Student: The target is an AraC family transcriptional regulator from Methylobacterium: MSVRETVPILVETTDAVEQKHAFDYWRSTVLARVDATPLAPDVPFAAGRRLAITRHGAVLHTLSNPIGVERTALHVRRDGRDDIAIVLLLQGSGYVEQGNGGALLSAGDVTVHAMDQPFAIGSRDSYEEIRLQVPRAAFLSQVGSVQAFAGRRLRATPLSGLFATYLRSFSETIGGLSEAEAGIALEGVLHLLRALADGQGEKAGDDLSGDAVRALALAHIERRLHDPAFGPEALPAALRVSRSRLYAAFTGDEGVAAKIRDARLDRAYRRLRGGTRIASVMTSCGFTDAATFSRAFRRRFGVAPRDVLERRP

The starting minibinder is: MDENYNIVILQVRYKGKIRIYYPRIRKTPEAKKEKKEELKQMIEDNEGNEELVKMLKALLRYLDFIF

In silico complex, binder last:
């Protein structure tokens, strides 16, 4: 008598390691295919996910503290992955950038990204998401061009509510499905995704508000701040927006240059608290002049860099 | 902390309960290949134990997904 074979469920959690190692564990295992950075370093990092892996695709249900990830051209070349990720954000907010696409994300939004191109994705809030990793061929045949979808936001609508309900139920029940049943359910998801995309009109992913430009700029700054040659002049080309649109997104602020400086100083502060030597912190955060670094650091934090260093050689 | 190792913490349903599997695997292609061969051999050795084979197959897929 044969027993019906069902899809196994796997669980990964930072709860199984010491708190001081939680992010390094998550980064080096769960996020091994990207570069990862905590985006709320003052909060103890915690994350967990349920996943089911079938030959038709994978379903991942994740809760995590804020994190930013970047997949570089080097990552792409080294692992050769080309599958497509479809992400439903259940709670929190986030951002996505890939190719010509970029968007801010709110709960209920759906985004798509491809593993065969660089991307930047993250959330400054604790978030909950369901992600599907599907074969490229299945996406092409049932949904459409990867180029047309990469980095785009599909806005929440009543149809996206049905999509979300389907995904939650699928994620919760896949452990009771056979491989063949999971495959059929994944096909259903892709049909709903196509319908959701059609309901957006042709402008899904074109909706870059001033807030979206600002968030994408901040995400890009986090990726480039280590390079002392990186400055405000590089952002319009990188974001594919005009200089005037970029600067308009920062109206009422100290400006883009100040944001870059502040991001560098904030990372420097975190690394000093972690015990990294001052010279190493300076160079890894894009500072080339010690006097300039020390003055700016003291102005922002009220103390000298030496005063923050918790471990000394 | 040993940065040359992956610690994989997996929970797999086995005999109606969730079991936790904690392999220590070095971050090298050789270690990945060795662990995959070990899992394949365990699957062959335990052919009659359907739930154990299901768990072992899940671990094998996980290694390919992560590494």
């Amino acid at each position: 008598m044969s027993v019906r074979e069902t899809v196994p469920i796997l669980v990964e959690t930072t709860d199984a390691v010491e708190q001081k190692h939680a992010f390094d564990y998550w980064r080096s295992t769960v996020l091994a295919r990207v570069d990862a950075t905590p985006l709320a370093p003052d909060v103890p990092f915690a994350a967990g996910r349920r996943l089911a892996i079938t030959r038709h695709g994978a379903v991942l249900h994740t809760l995590s503290n804020p994190i930013g990830v970047e997949r570089t051209a080097l990552h792409v070349r080294r692992d050769g992955r080309d599958d497509i990720a479809i992400v439903l954000l259940l709670q929190g907010s986030g951002y996505v950038e890939q190719g010509n696409g970029g968007a801010l994300l709110s709960a209920g939004d759906v985004t798509v990204h491809a593993m065969d191109q660089p991307f930047a994705i993250g959330s400054r809030d604790s978030y909950e998401e369901i992600r599907l990793q599907v074969p490229r061929a299945a996406f092409l045949s049932q949904v459409g061009s990867v180029q047309a979808f990469a980095g785009r936001r599909l806005r929440a609508t009543p149809l996206s509510g049905l999509f979300a309900t389907y995904l939650r139920s699928f994620s919760e029940t896949i452990g009771g499905l056979s491989e063949a049943e999971a495959g059929i359910a994944l096909e259903g998801v892709l049909h709903l995704l196509r319908a959701l995309a059609d309901g957006q009109g042709e402008k899904a992913g074109d909706d870059l508000s001033g807030d979206a430009v600002r968030a994408l700029a901040l995400a890009h700054i986090e990726r480039r701040l280590h390079d002392p040659a990186f400055g405000p002049e590089a952002l319009p080309a990188a974001l594919r927006v005009s200089r005037s649109r970029l600067y308009a997104a920062f109206t009422g602020d100290e400006g883009v240059a100040a944001k870059i400086r502040d991001a560098r100083l904030d990372r420097a502060y975190r690394r000093l608290r972690g015990g990294t030597r001052i010279a190493s912190v300076m160079t890894s955060c894009g500072f080339t002049d010690a006097a300039t670094f020390s003055r700016a650091f003291r102005r922002r934090f009220g103390v000298a860099p030496r005063d923050v260093l918790e471990r000394r050689p | 902390m040993d940065e040359n190792y992956n610690i994989v913490i997996l929970q797999v349903r086995y005999k109606g309960k969730i079991r936790i599997y904690y392999p220590r695997i070095r971050k090298t292609p050789e270690a990945k290949k060795e662990k995959k061969e070990e899992l394949k051999q365990m699957i062959e050795d335990n052919e009659g134990n359907e739930e154990l084979v299901k768990m072992l197959k899940a671990l094998l897929r996980y290694l390919d997904f992560i590494f």

Tutor: Every structure and binding outcome here comes from computation rather than experiment.

Student: If the starting design acquires R61I and F65Q, which way does binding move?

Tutor: Downward, most likely, so the start remains the current lead. In the binder's second helix, R61 forms a salt bridge with target E179, while F65 nestles against target I53, A58, L60 and Q133. The variant has no reliable pose. Losing either the charge or the aromatic ring could be responsible.

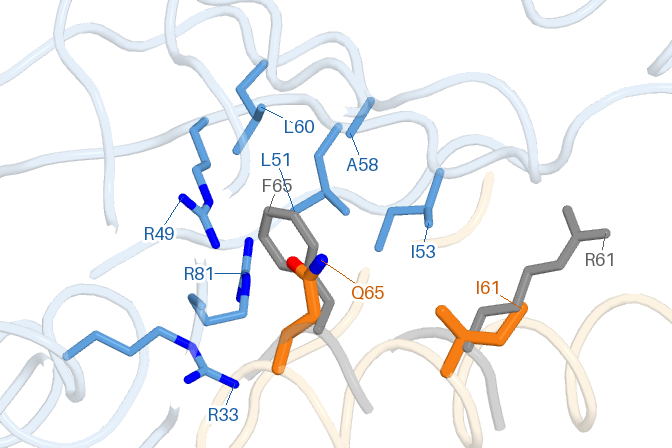
R61I and F65Q near target R33, I53, L60 and R81, with old side chains gray, new ones orange and target residues blue. Throughout, dashed lines are the polar contacts of just the one model drawn; the discussion ignores those that don't recur across predictions.

Student: Should M1V with L10I be considered a gain-of-binding variant?

Tutor: No, predicted binding is about the same, and neither is carried forward. At the binder's tip, V1 keeps methionine's contact with target H21 and adds D24. In its second strand, isoleucine meets target L10 as leucine does. Both substitutions preserve nonpolar character, which may explain the tolerance.

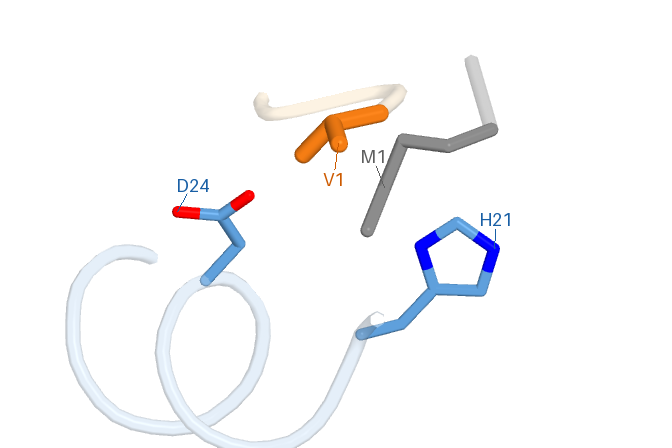
M1V beside target H21 and D24.

Student: Is R61K with I66F better, worse or the same as the current lead?

Tutor: Worse, by prediction, with no dependable pose. Lysine keeps the charge but may not reproduce arginine's reach to both target E179 and the backbone of target I53. Binder I66 only grazes the target around R33 and R49, where a ring might fit poorly. The effects cannot be separated.

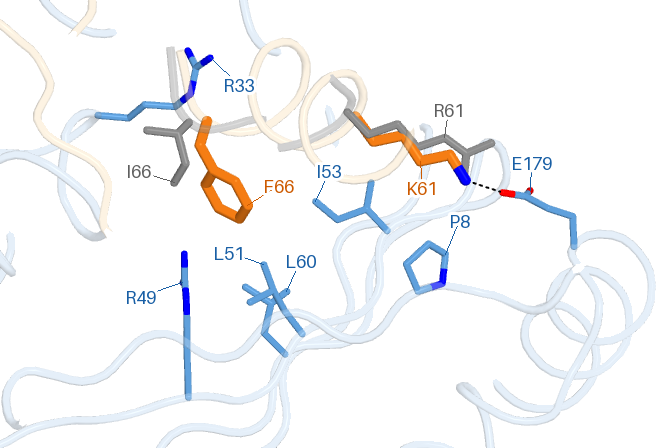
R61K and I66F with target R33, R49, I53 and E179.

Student: I9V with D64P: keep or toss?

Tutor: Toss; modelled binding worsens. Binder I9, in a loop, rests on target A16, and binder D64 hydrogen-bonds through its backbone to target R33. The variant's placement is uncertain. Proline may distort the end of the second helix, though the smaller valine could also contribute.

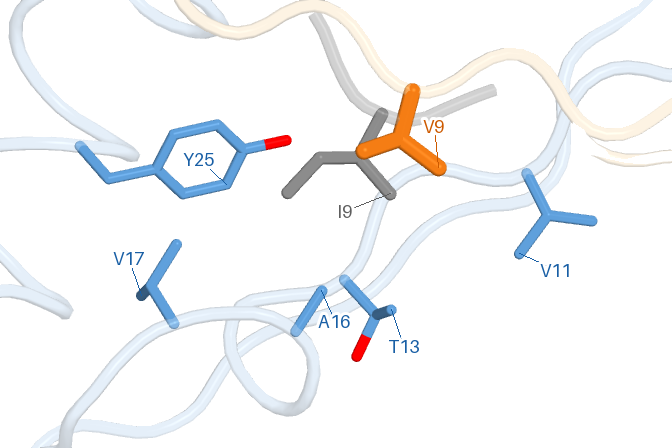
I9V laid onto the earlier pose, near target V11, A16 and Y25.

Student: Suppose I introduce L10F. What happens to binding?

Tutor: It is expected to stay put, and the current lead stands. Binder L10 lies against target L10, whereas phenylalanine merely brushes target V11. The contacts don't explain why that loss costs so little.

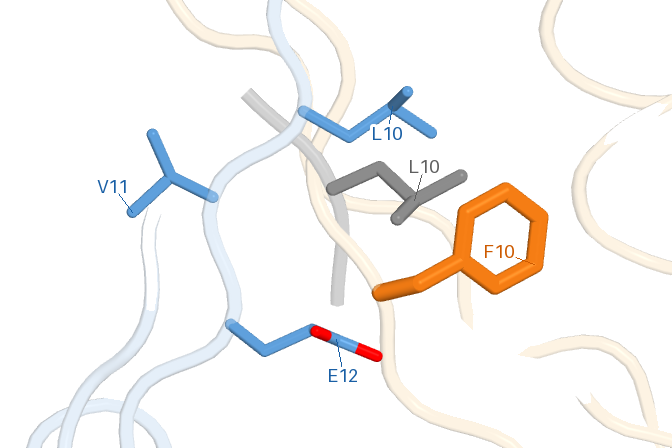
L10F beside target L10, V11 and E12.

Student: What is the expected outcome of E3I with N6L?

Tutor: Binding is likely much improved, and this becomes the current lead. Binder E3, in a loop, has no steady partner, but I3 settles against target H21. In the first strand, L6 retains asparagine's contact with target T29. The pose shifts: binder V8 meets target L10 and E12, and binder Q11 gains a backbone hydrogen bond with target I9 while losing its packing against target V11. Added nonpolar surface and better strand pairing plausibly help, but neither substitution can take sole credit.

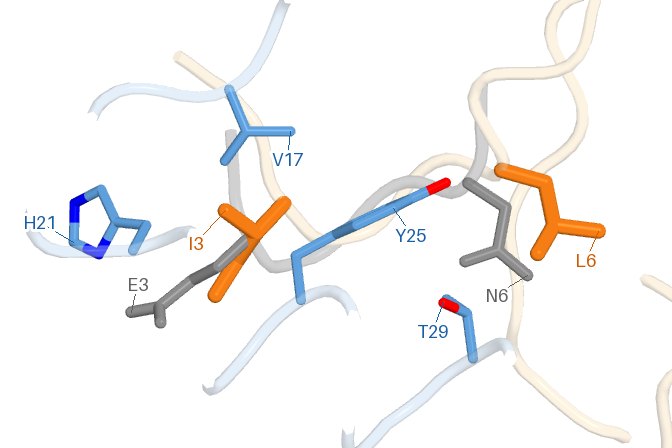
E3I and N6L near target H21 and T29, with the old binder laid onto the new pose.

Student: If the current lead acquires K15G and K54E, where does binding go?

Tutor: Sharply downward, most likely. Binder K15, in a loop, touches target V3. Binder K54, in the second helix, lies against target E5 and hydrogen-bonds to T6. No convincing pose emerges for the variant. Glutamate may repel target E5, while glycine removes the side chain that meets target V3.

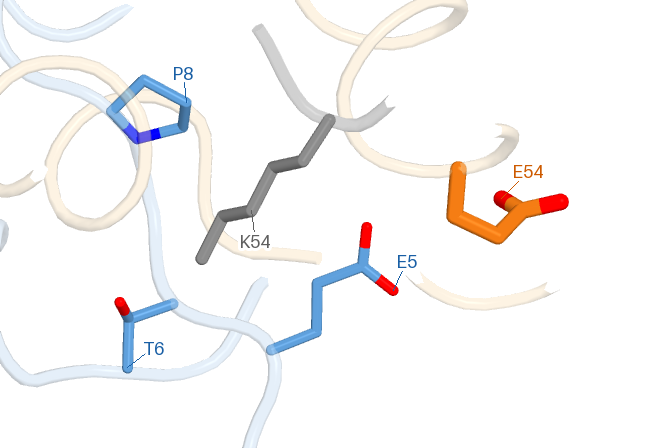
K54E laid onto the earlier pose, beside target E5, T6 and P8.

Student: Does A58K count as a gain of binding?

Tutor: No, it shows a large predicted loss. Binder A58 puts just a methyl group between the second helix and target P8. The variant cannot be placed confidently, but a long, charged side chain probably doesn't fit there.

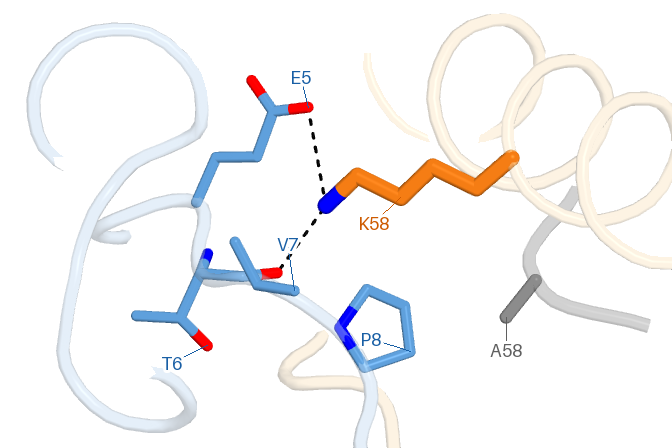
A58K near target E5, T6, V7 and P8.

Student: Is R13K with R61I better, worse or the same?

Tutor: Worse in the predictions. In the binder's second strand, R13 rests on target T6 and hydrogen-bonds to the backbone of target G175; K13 instead makes a backbone hydrogen bond to T6. Binder I61 still touches target I53 but loses arginine's hydrogen bond there, its contact with target T54 and its salt bridge to E179. Those lost polar links are a plausible cause, though either position could account for it.

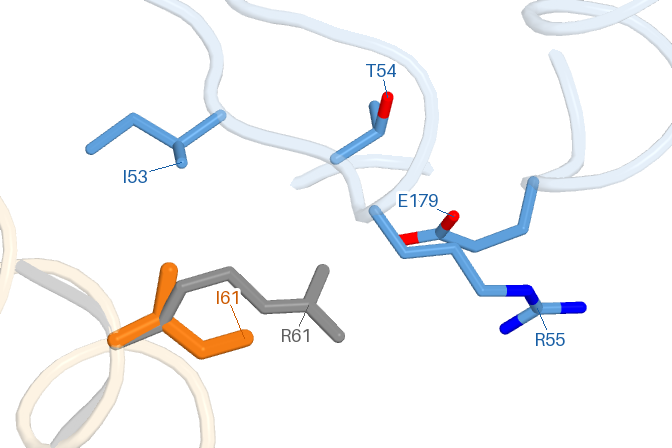
R61I with target I53, T54, R55 and E179.

Student: K15I with A58M: keep or toss?

Tutor: Toss; computed binding is far worse, and the pose is unresolved. Binder K15 and A58 contact target V3 and P8, respectively. Methionine is uncharged, so alongside A58K this suggests that bulk is the trouble at position 58, although K15I may share the blame.

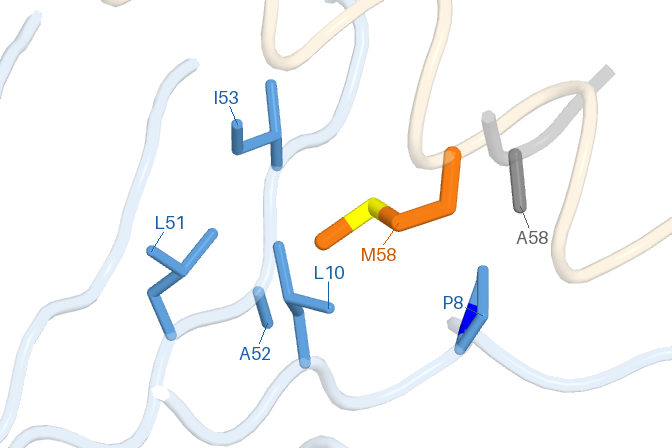
A58M near target P8, L10, L51 and I53.

Student: Say I introduce I7Y and E44K. What happens?

Tutor: Predicted binding increases, and both join the current lead. In the first strand, Y7 keeps isoleucine's packing and backbone hydrogen bond with target Y25 and also reaches target A16, while binder V8 loses contact with target E12. Position 44, in the binder's first helix, has no steady target contact before or after. The ring's wider reach is a tempting explanation, but no variant isolates it.

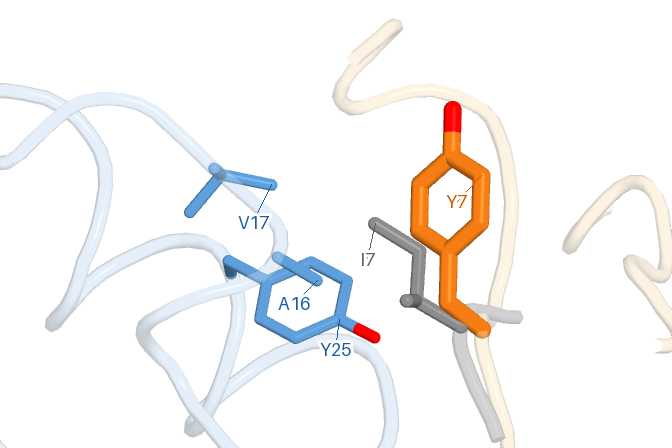
I7Y beside target A16, V17 and Y25.

Student: What is the expected outcome of K15L?

Tutor: Likely improved, so it becomes the current lead. Leucine meets target V3 just as lysine does, and a nonpolar side chain presumably suits that valine better. The pose also shifts: binder M1 now lies against target H21, D24 and Y25, binder I3 leaves H21, and binder Y7 loses its contact with target A16 and its hydrogen bond to Y25. The benefit may therefore not be purely local.

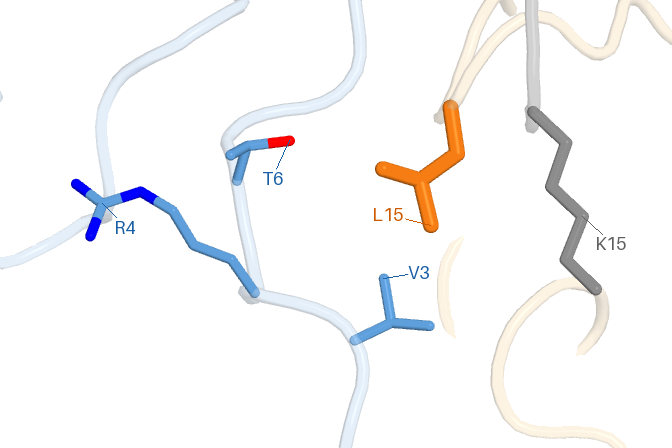
K15L near target V3, R4 and T6, with the old binder laid onto the new pose.

Student: With V8W and K54Y added, which way would binding move?

Tutor: Steeply downward, most likely, with no trustworthy pose. Binder V8, in a loop, now only skims target T29, while binder K54 touches target P8 and forms a salt bridge with E5. Tyrosine cannot supply that charge, and either large ring might crowd the interface.

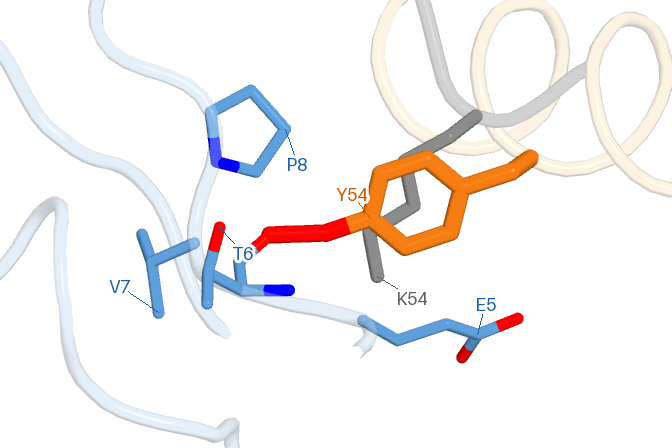
K54Y beside target E5, T6, V7 and P8.

Student: Is Y7E with L10R a gain-of-binding variant?

Tutor: No, it is predicted to lose heavily. Binder Y7 makes a backbone hydrogen bond to target T29, and binder L10 sits against target L10 and E12. The new contacts cannot be read reliably. Since position 10 tolerates isoleucine and phenylalanine, charge may be unwelcome there, but Y7E could matter too.

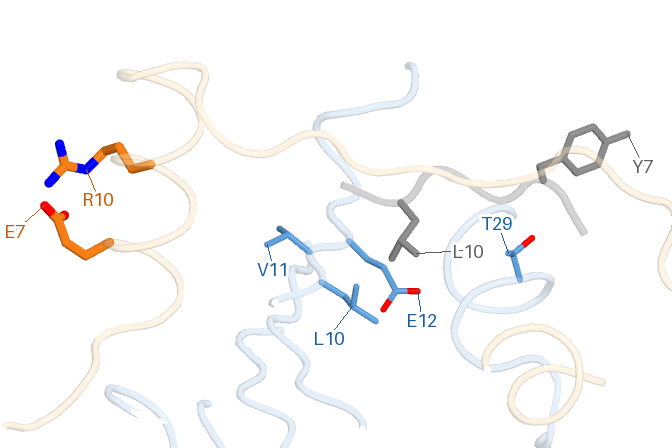
Y7E and L10R laid onto the earlier pose, near target L10, E12 and T29.

Student: And is I9V with I66E better, worse or the same?

Tutor: Far worse, as modelled. Binder I9 contacts target A16 and Y25; V9 instead pairs its backbone with target V11. Replacing the lightly touching I66, glutamate gains a salt bridge with target R49 but approaches the like charge of target E12. The pose shifts, detaching binder M1, while binder I3, Y7 and V8 pick up target H21, Y25 and L10, respectively. Repulsion and lost packing may outweigh those gains.

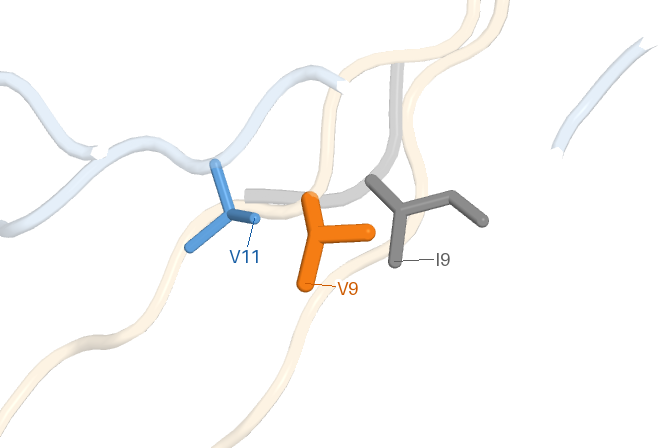
I9V beside target V11, with the old binder laid onto the new pose.

Student: Which design is best overall?

Tutor: The one carrying E3I, N6L, I7Y, K15L and E44K. Its interface is confidently modelled, and its predicted binding is far better than the start's: MDINYLYVILQVRYLGKIRIYYPRIRKTPEAKKEKKEELKQMIKDNEGNEELVKMLKALLRYLDFIF

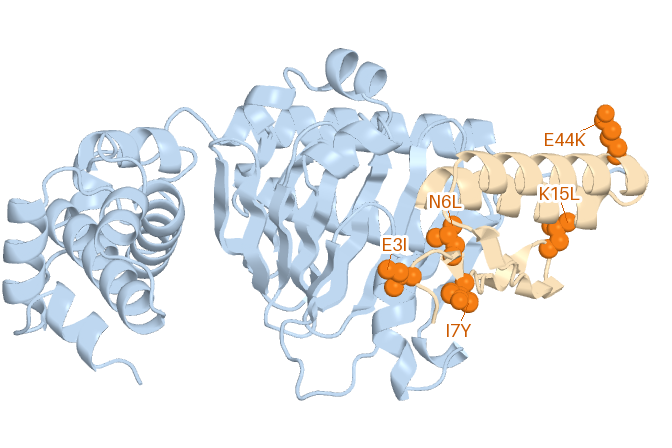
The whole final complex, with the target pale blue, the binder pale orange and side chains that differ from the start as orange spheres.

Student: What does this target want from a binder?

Tutor: The predictions favor a strand whose Q11 and R13 pair backbones with target V11 and I9, surrounded by nonpolar packing: binder L6 on target T29, I9 on target A16 and Y25, L10 on target L10, and L15 on target V3. Binder I3, L6 and Y7 are supported only through paired substitutions.

Along the binder's second helix, they favor a positive K54 by target E5, a small A58 against target P8, arginine at 61 for target I53 and E179, and an aromatic F65 against target L51, I53 and L60.

The clearest thing to avoid is a long side chain at binder position 58. Paired substitutions also caution against replacing binder K54, R61 or F65, shortening I9, putting proline at 64, or adding charge at 7, 10 or 66.